Interviewer: The starting design is a 66-residue minibinder: QAEELARRLQELQREMYRVLMALRKAKAAGAGASPEEIARLEAELQDLKRRINDLEREYRRAISNQ

Its target comes from a gammaproteobacterial NACHT domain-containing protein: MPEFYIPRILRTQDGVEINQAELLMSEASFIIILAEPGAGKTDLLSDLAHQLNTKRYRANIFKNKVVQSTEDVLIIDGFDEVSKLEGENAIDVVLTKISAANPKSVVLSSRASEWNDSRNRGLISEYLDIPENQIATLYLQPLTYQDQQVFFDHHKKIE

This is the structural model for those sequences.
Amino acid sequence: MPEFYIPRILRTQDGVEINQAELLMSEASFIIILAEPGAGKTDLLSDLAHQLNTKRYRANIFKNKVVQSTEDVLIIDGFDEVSKLEGENAIDVVLTKISAANPKSVVLSSRASEWNDSRNRGLISEYLDIPENQIATLYLQPLTYQDQQVFFDHHKKIE
Amino acid sequence: QAEELARRLQELQREMYRVLMALRKAKAAGAGASPEEIARLEAELQDLKRRINDLEREYRRAISNQ
Repeated sequence: MPEFYIPRILRTQDGVEINQAELLMSEASFIIILAEPGAGKTDLLSDLAHQLNTKRYRANIFKNKVVQSTEDVLIIDGFDEVSKLEGENAIDVVLTKISAANPKSVVLSSRASEWNDSRNRGLISEYLDIPENQIATLYLQPLTYQDQQVFFDHHKKIE
Repeated sequence: QAEELARRLQELQREMYRVLMALRKAKAAGAGASPEEIARLEAELQDLKRRINDLEREYRRAISNQ
């Protein structure tokens, strides 16, 4: 259990802010979390995995492992690392492995710069046989100055 | 105490998720749950959502007073 937590805010493509409780309540079959470098997507996904009592997989490792289909939510972090290696085929590689794992739902993260949302949503729908209205794209918002201060004050206490 | 409020918020979020999963199972086809059980779970979920929103507001107020 992580002892340190900062509540995060995400934003839909329409600009609606959602908090972590709303993320947990989402009924979407596939959630894409896009972030800028340093925004903390790995921390968010680690907290989410802990709350859901499941594993967070690095995408590059996930594509090379056999994952048993036993978890309600499959959490895959860092699609951008696969995209840099596989180019335009990255989404096909990852979706093939997701389909084989057969999860009930997916949370996938990437840097926004490595994500072709229109194309990739179509492929998600085709590979996993889910309607596009069950695929959500969310943008992780950066920490505010006030949030950063909480983070820094915590680190002072540790030292 | 922003860090303590955040910890409490995380705990409420976890509890909310447990109730949400129980509700989804109760509503699943063939589950056999009574309408009264479903209504109780829905009320519990709504209560947790309210408490989470209140606590998040308290957290935001606390970090603004630094």

How does the binder sit?

Designer: Its first helix runs past target F4, Y5 and P7 toward L24 and M25, while its second reaches target N19, D147 and V150. All structures and binding changes here are computed predictions, not measurements. Each variant builds on the best design so far, the template.

Interviewer: Binder Q10 rests against target Y5. Can I make Q10Y without losing binding?

Designer: Yes, predicted binding improves, and this becomes the template. Tyrosine keeps target Y5, adds M1, P2 and Q51, and hydrogen-bonds to H50. Its ring probably fills space that glutamine leaves open.

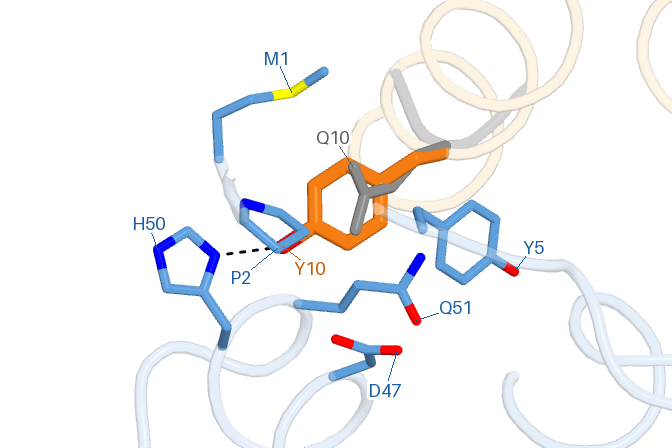
Q10Y, old side chain gray and new orange, with target M1, P2, Y5, H50 and Q51 in blue. Each close-up shows one of several predicted models, with close polar atoms joined by dashes; the description keeps to bonds found in a majority of the models.

Interviewer: Binder R14 touches target Q51, and binder R24 hydrogen-bonds to the target backbone at M25 and S26. Does R14E with R24L retain less affinity?

Designer: Yes, far less is predicted, with no reliable placement of the binder. Leucine cannot make those hydrogen bonds, but either substitution could be responsible.

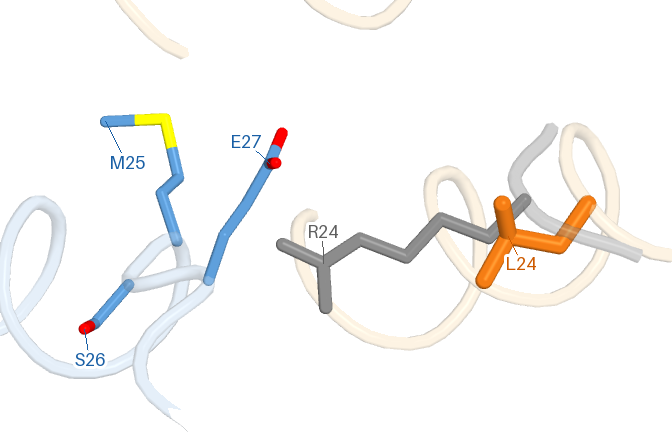
R24L laid onto the template's pose, near target M25, S26 and E27.

Interviewer: Binder Y10 touches target M1, P2, Y5, H50 and Q51. True or false: Y10L binds about equally?

Designer: False; modelled binding is worse. Leucine keeps target P2, Y5 and Q51 but loses M1 and H50, suggesting that a smaller hydrophobic group lacks the reach.

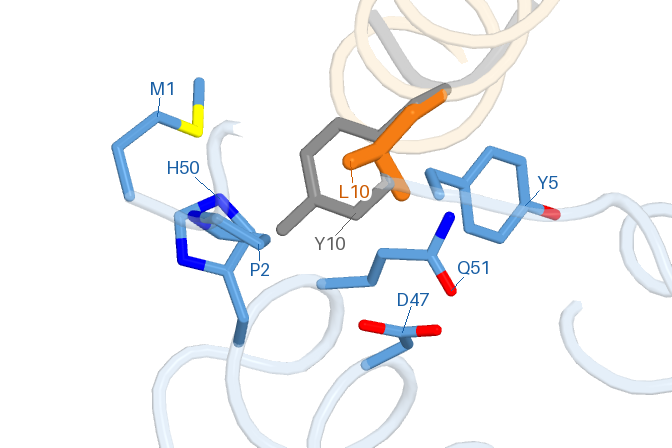
Y10L among target M1, P2, Y5, H50 and Q51.

Interviewer: Binder Q13 hydrogen-bonds to target Y5 and Q51 and touches Q20 and L24. Does Q13R push affinity up or down?

Designer: Neither, in the prediction, so the template stays. Arginine keeps only the bond to target Y5, but new hydrogen bonds from binder Y10 and Y17 may compensate.

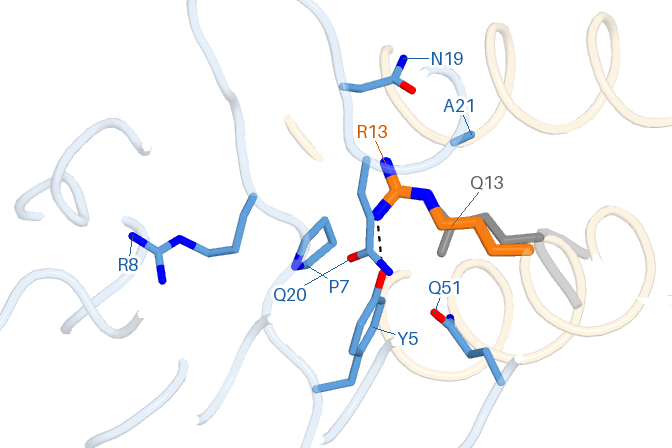
Q13R near target Y5, Q20 and Q51.

Interviewer: Will Q13E, replacing that same glutamine, engage the target more strongly?

Designer: No, it is expected to bind about as strongly. Glutamate preserves the hydrogen bonds to target Y5 and Q51, probably because it shares glutamine's length and shape.

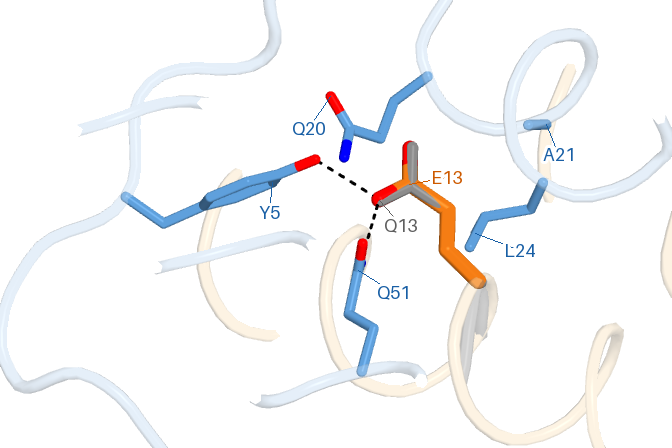
Q13E beside target Y5, Q20 and Q51.

Interviewer: Binder E56 only grazes target I9 and N19. Can I make E56R without losing binding?

Designer: Yes, computed binding holds steady. Arginine also just skims the surface, which may be why reversing the charge matters so little.

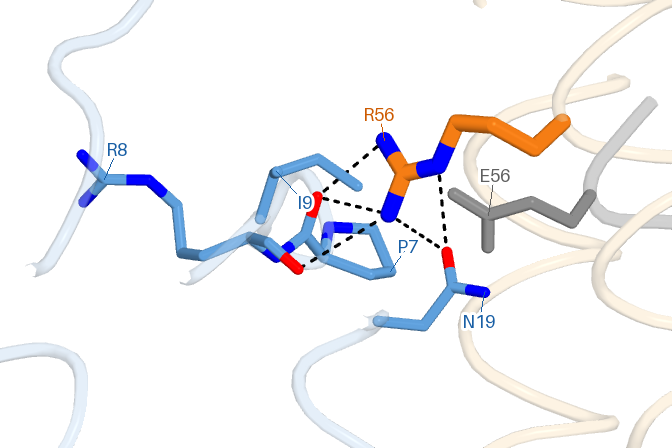
E56R near target P7, R8, I9 and N19.

Interviewer: Binder E3 touches target F4, hydrogen-bonds to H154 and forms a salt bridge with K157. Does E3L retain less affinity?

Designer: Yes, predicted affinity falls sharply, and no dependable pose emerges. Leucine can make neither polar interaction, so this end of the helix likely loses an anchor.

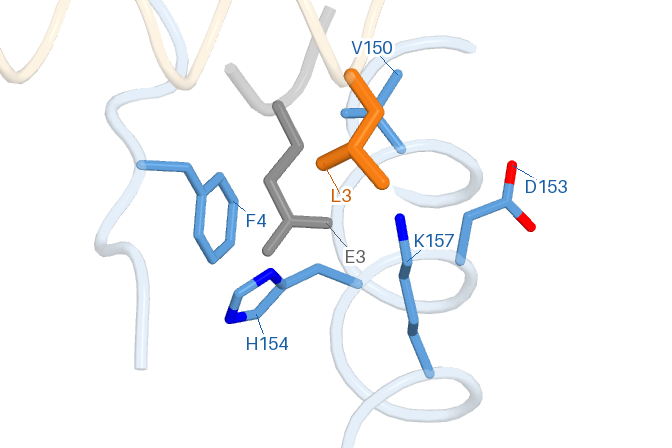
E3L with target F4, H154 and K157.

Interviewer: Binder R60 hydrogen-bonds to the backbone of target P7 and pairs with D147. I claim R60I binds about equally. True or false?

Designer: False; it is predicted to bind worse. Isoleucine finds no lasting contact, presumably lacking the length and positive charge to link those two sites.

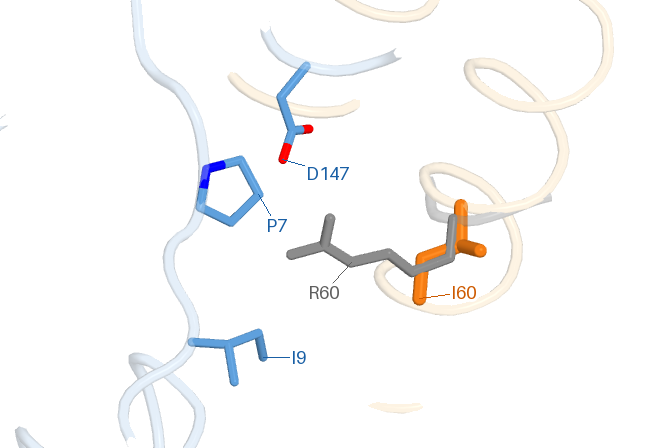
R60I near target P7, I9 and D147.

Interviewer: Back to binder Y10, lying between the target's first few residues and H50 and Q51. Which way does Y10N move affinity?

Designer: Far down, as modelled. Asparagine touches only target Y5, and binder R7 and E11 lose target M1. Being small and polar, it seems to cover this patch even less well than leucine.

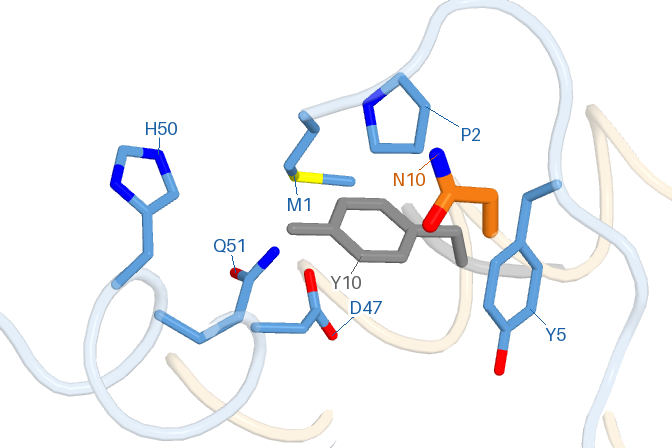
Y10N among target M1, P2, Y5, H50 and Q51.

Interviewer: Binder E11 touches target M1, and binder R24 holds the target backbone at M25 and S26. Will E11I with R24E engage more strongly?

Designer: No, predicted binding is much weaker, and the pose is uncertain. Both variants that remove R24 fare badly, hinting that its hydrogen bonds matter, but neither isolates it.

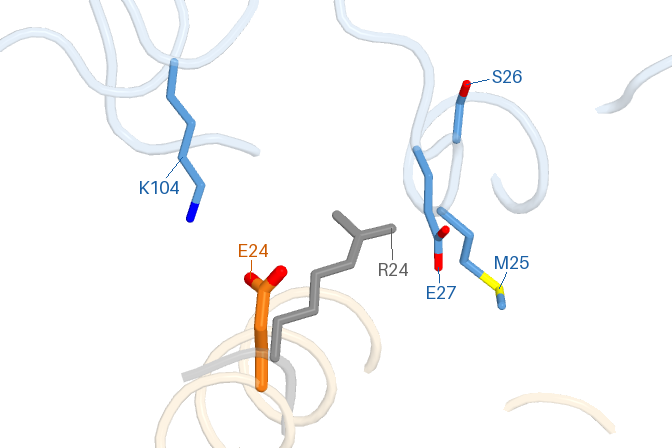
R24E near target M25, S26, E27 and K104.

Interviewer: Binder Y59 lies against target P7 and hydrogen-bonds to D147. Can I make Y59G without losing binding?

Designer: No, binding is expected to drop steeply, with no convincing pose. Glycine removes both ring and hydroxyl, and its flexibility may also loosen the helix.

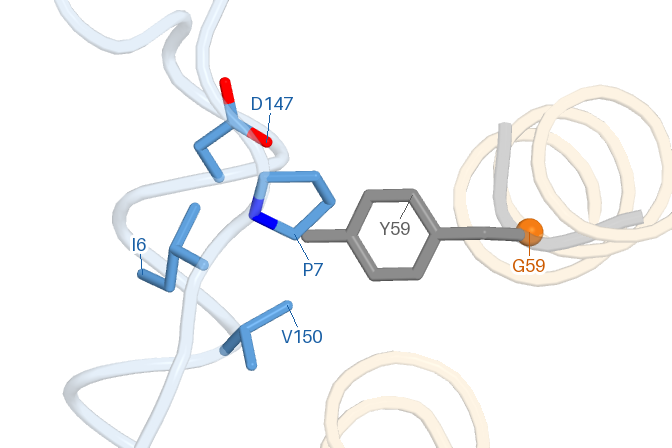
Y59G laid onto the template's pose, near target I6, P7, D147 and V150.

Interviewer: The binder's last residue, Q66, brushes target Q146 and Q149. Does Q66F retain less affinity?

Designer: No, computed affinity is about the same. Phenylalanine settles against both and target V150, but packing from a possibly mobile chain end seems to add little.

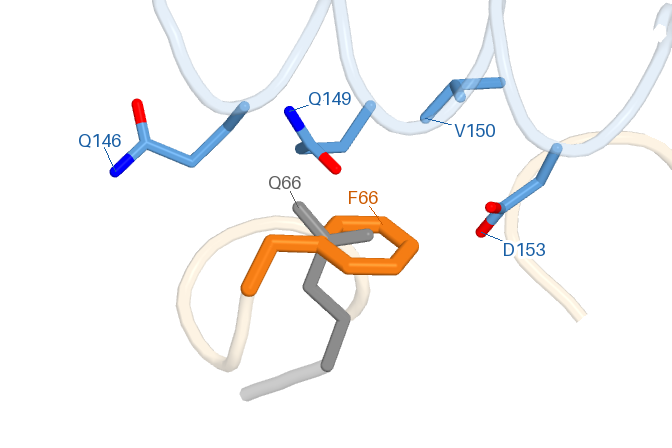
Q66F beside target Q146, Q149 and V150.

Interviewer: Binder L9 sits against target P7. True or false: L9I and the template bind about equally?

Designer: False; the variant is predicted to bind better and becomes the template. Isoleucine still touches target P7, which binder A6 now meets too, and binder Y10 gains target D47. Branching nearer the backbone may subtly adjust how the helix sits.

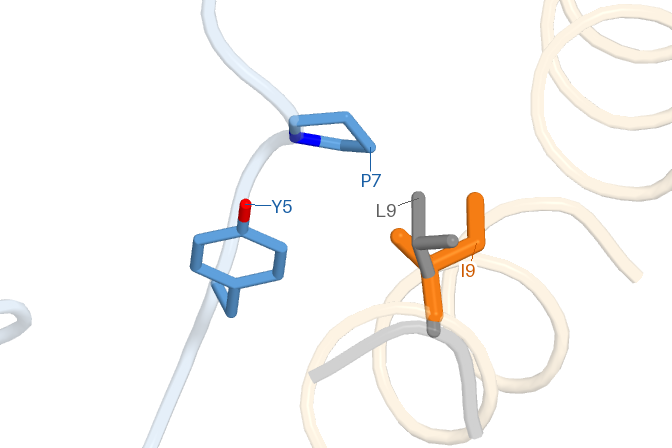
L9I beside target Y5 and P7.

Interviewer: Binder Q13 still contacts target Y5, Q20, L24 and Q51. Does Q13D send affinity up or down?

Designer: Down, by prediction. Aspartate keeps the bond to target Y5 and gains A21 but loses the other three. Arginine loses those without penalty, so the contacts alone don't explain it; aspartate may be too short to reach Y5 comfortably.

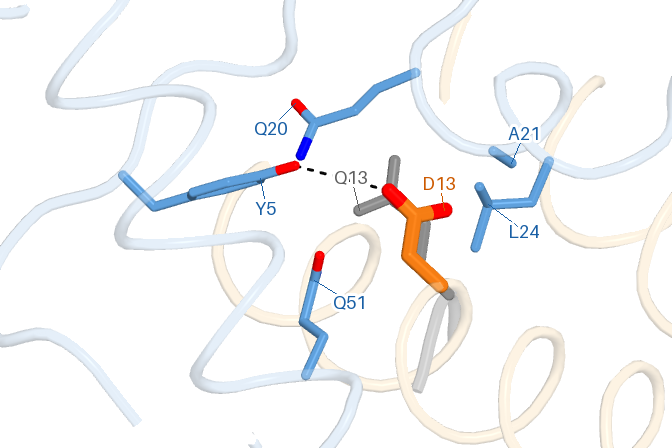
Q13D near target Y5, Q20, A21, L24 and Q51.

Interviewer: Binder N53 hydrogen-bonds to target N19. Will N53Q engage more strongly?

Designer: No, modelled binding is about as strong. Glutamine only brushes target N19, suggesting that this hydrogen bond contributes little.

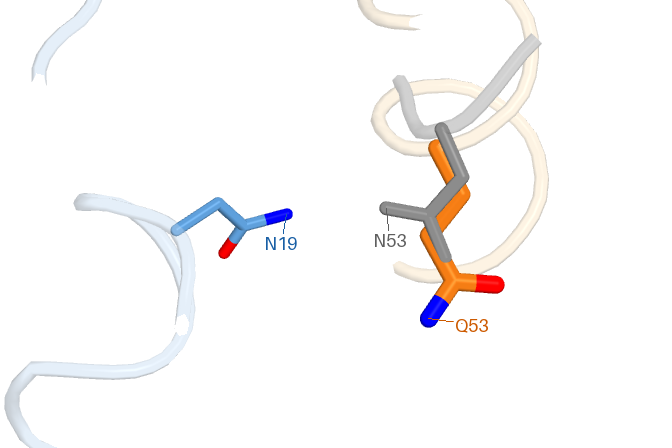
N53Q beside target N19.

Interviewer: Binder L20 leans on target M25. Can I make L20Q without losing binding?

Designer: No, predicted binding drops. Glutamine keeps that contact and adds a hydrogen bond to the M25 backbone, but binder I9 loses target P7 and binder Y17 loses target L24. A polar group probably suits this hydrophobic patch poorly.

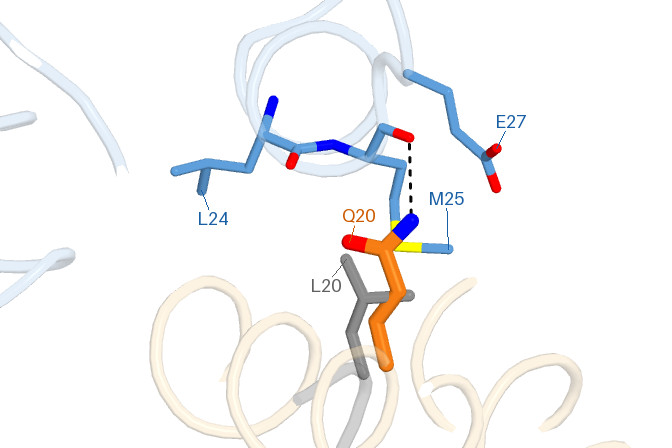
L20Q near target L24, M25 and E27.

Interviewer: In this template, binder E56 rests against target N19 and hydrogen-bonds to it. Does E56H retain less affinity?

Designer: No, expected affinity is about the same. Histidine touches target P7 and N19 without that bond. With arginine also tolerated, this position looks permissive.

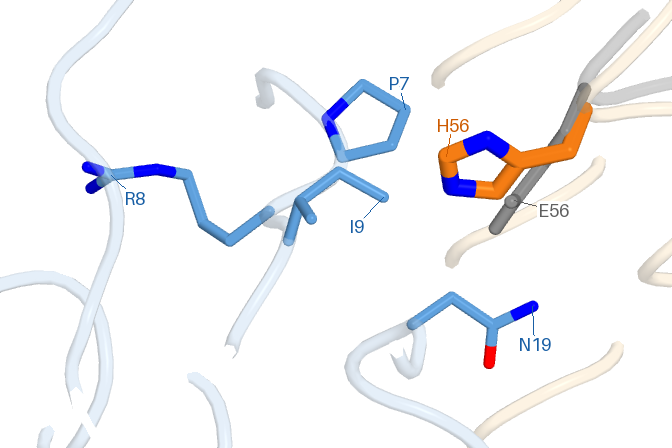
E56H near target P7, R8, I9 and N19.

Interviewer: Binder A2 grazes target V150, and binder M16 touches target A21, L24 and M25. True or false: A2P with M16F binds about equally?

Designer: False; predicted binding is better, and both are carried forward. Proline, often tolerated at a helix's start, rests against target V150, while phenylalanine covers target A21 and M25. Either may improve hydrophobic packing, but their contributions cannot be separated.

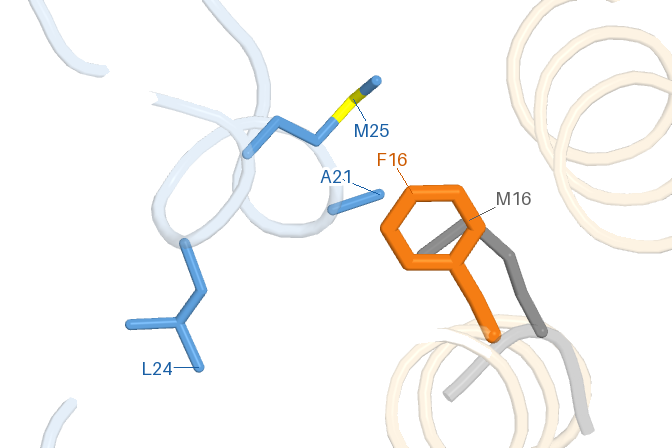
M16F beside target A21, L24 and M25.

Interviewer: Which design is best overall?

Designer: The one combining A2P, L9I, Q10Y and M16F. It has a confidently modelled interface and is predicted to bind far better than the start: QPEELARRIYELQREFYRVLMALRKAKAAGAGASPEEIARLEAELQDLKRRINDLEREYRRAISNQ

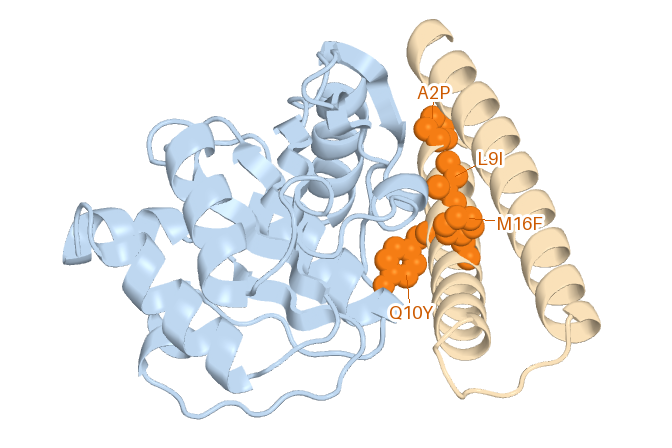
The final complex, target pale blue and binder pale orange, with the substituted side chains as orange spheres.

Interviewer: What does this target want from a binder?

Designer: The predictions favor close packing around target Y5 and P7, using tyrosine at binder position 10, isoleucine at 9 and tyrosine at 59. They favor charged anchors too: binder E3 near target H154 and K157, and binder R60 against target D147. Around target A21, L24 and M25, they lean toward hydrophobic side chains at binder positions 16 and 20, though the gain with phenylalanine at 16 is seen only alongside proline at 2. Binder R24 is probably worth keeping for its hydrogen bonding to the target backbone.

Binder positions 53, 56 and 66 accept the substitutions tried without predicted gain, and 13 accepts long polar side chains of either charge. The predictions argue against shrinking 10 or 59, shortening 13 to aspartate, making 20 polar, or trading the charges at 3 and 60 for hydrophobic groups.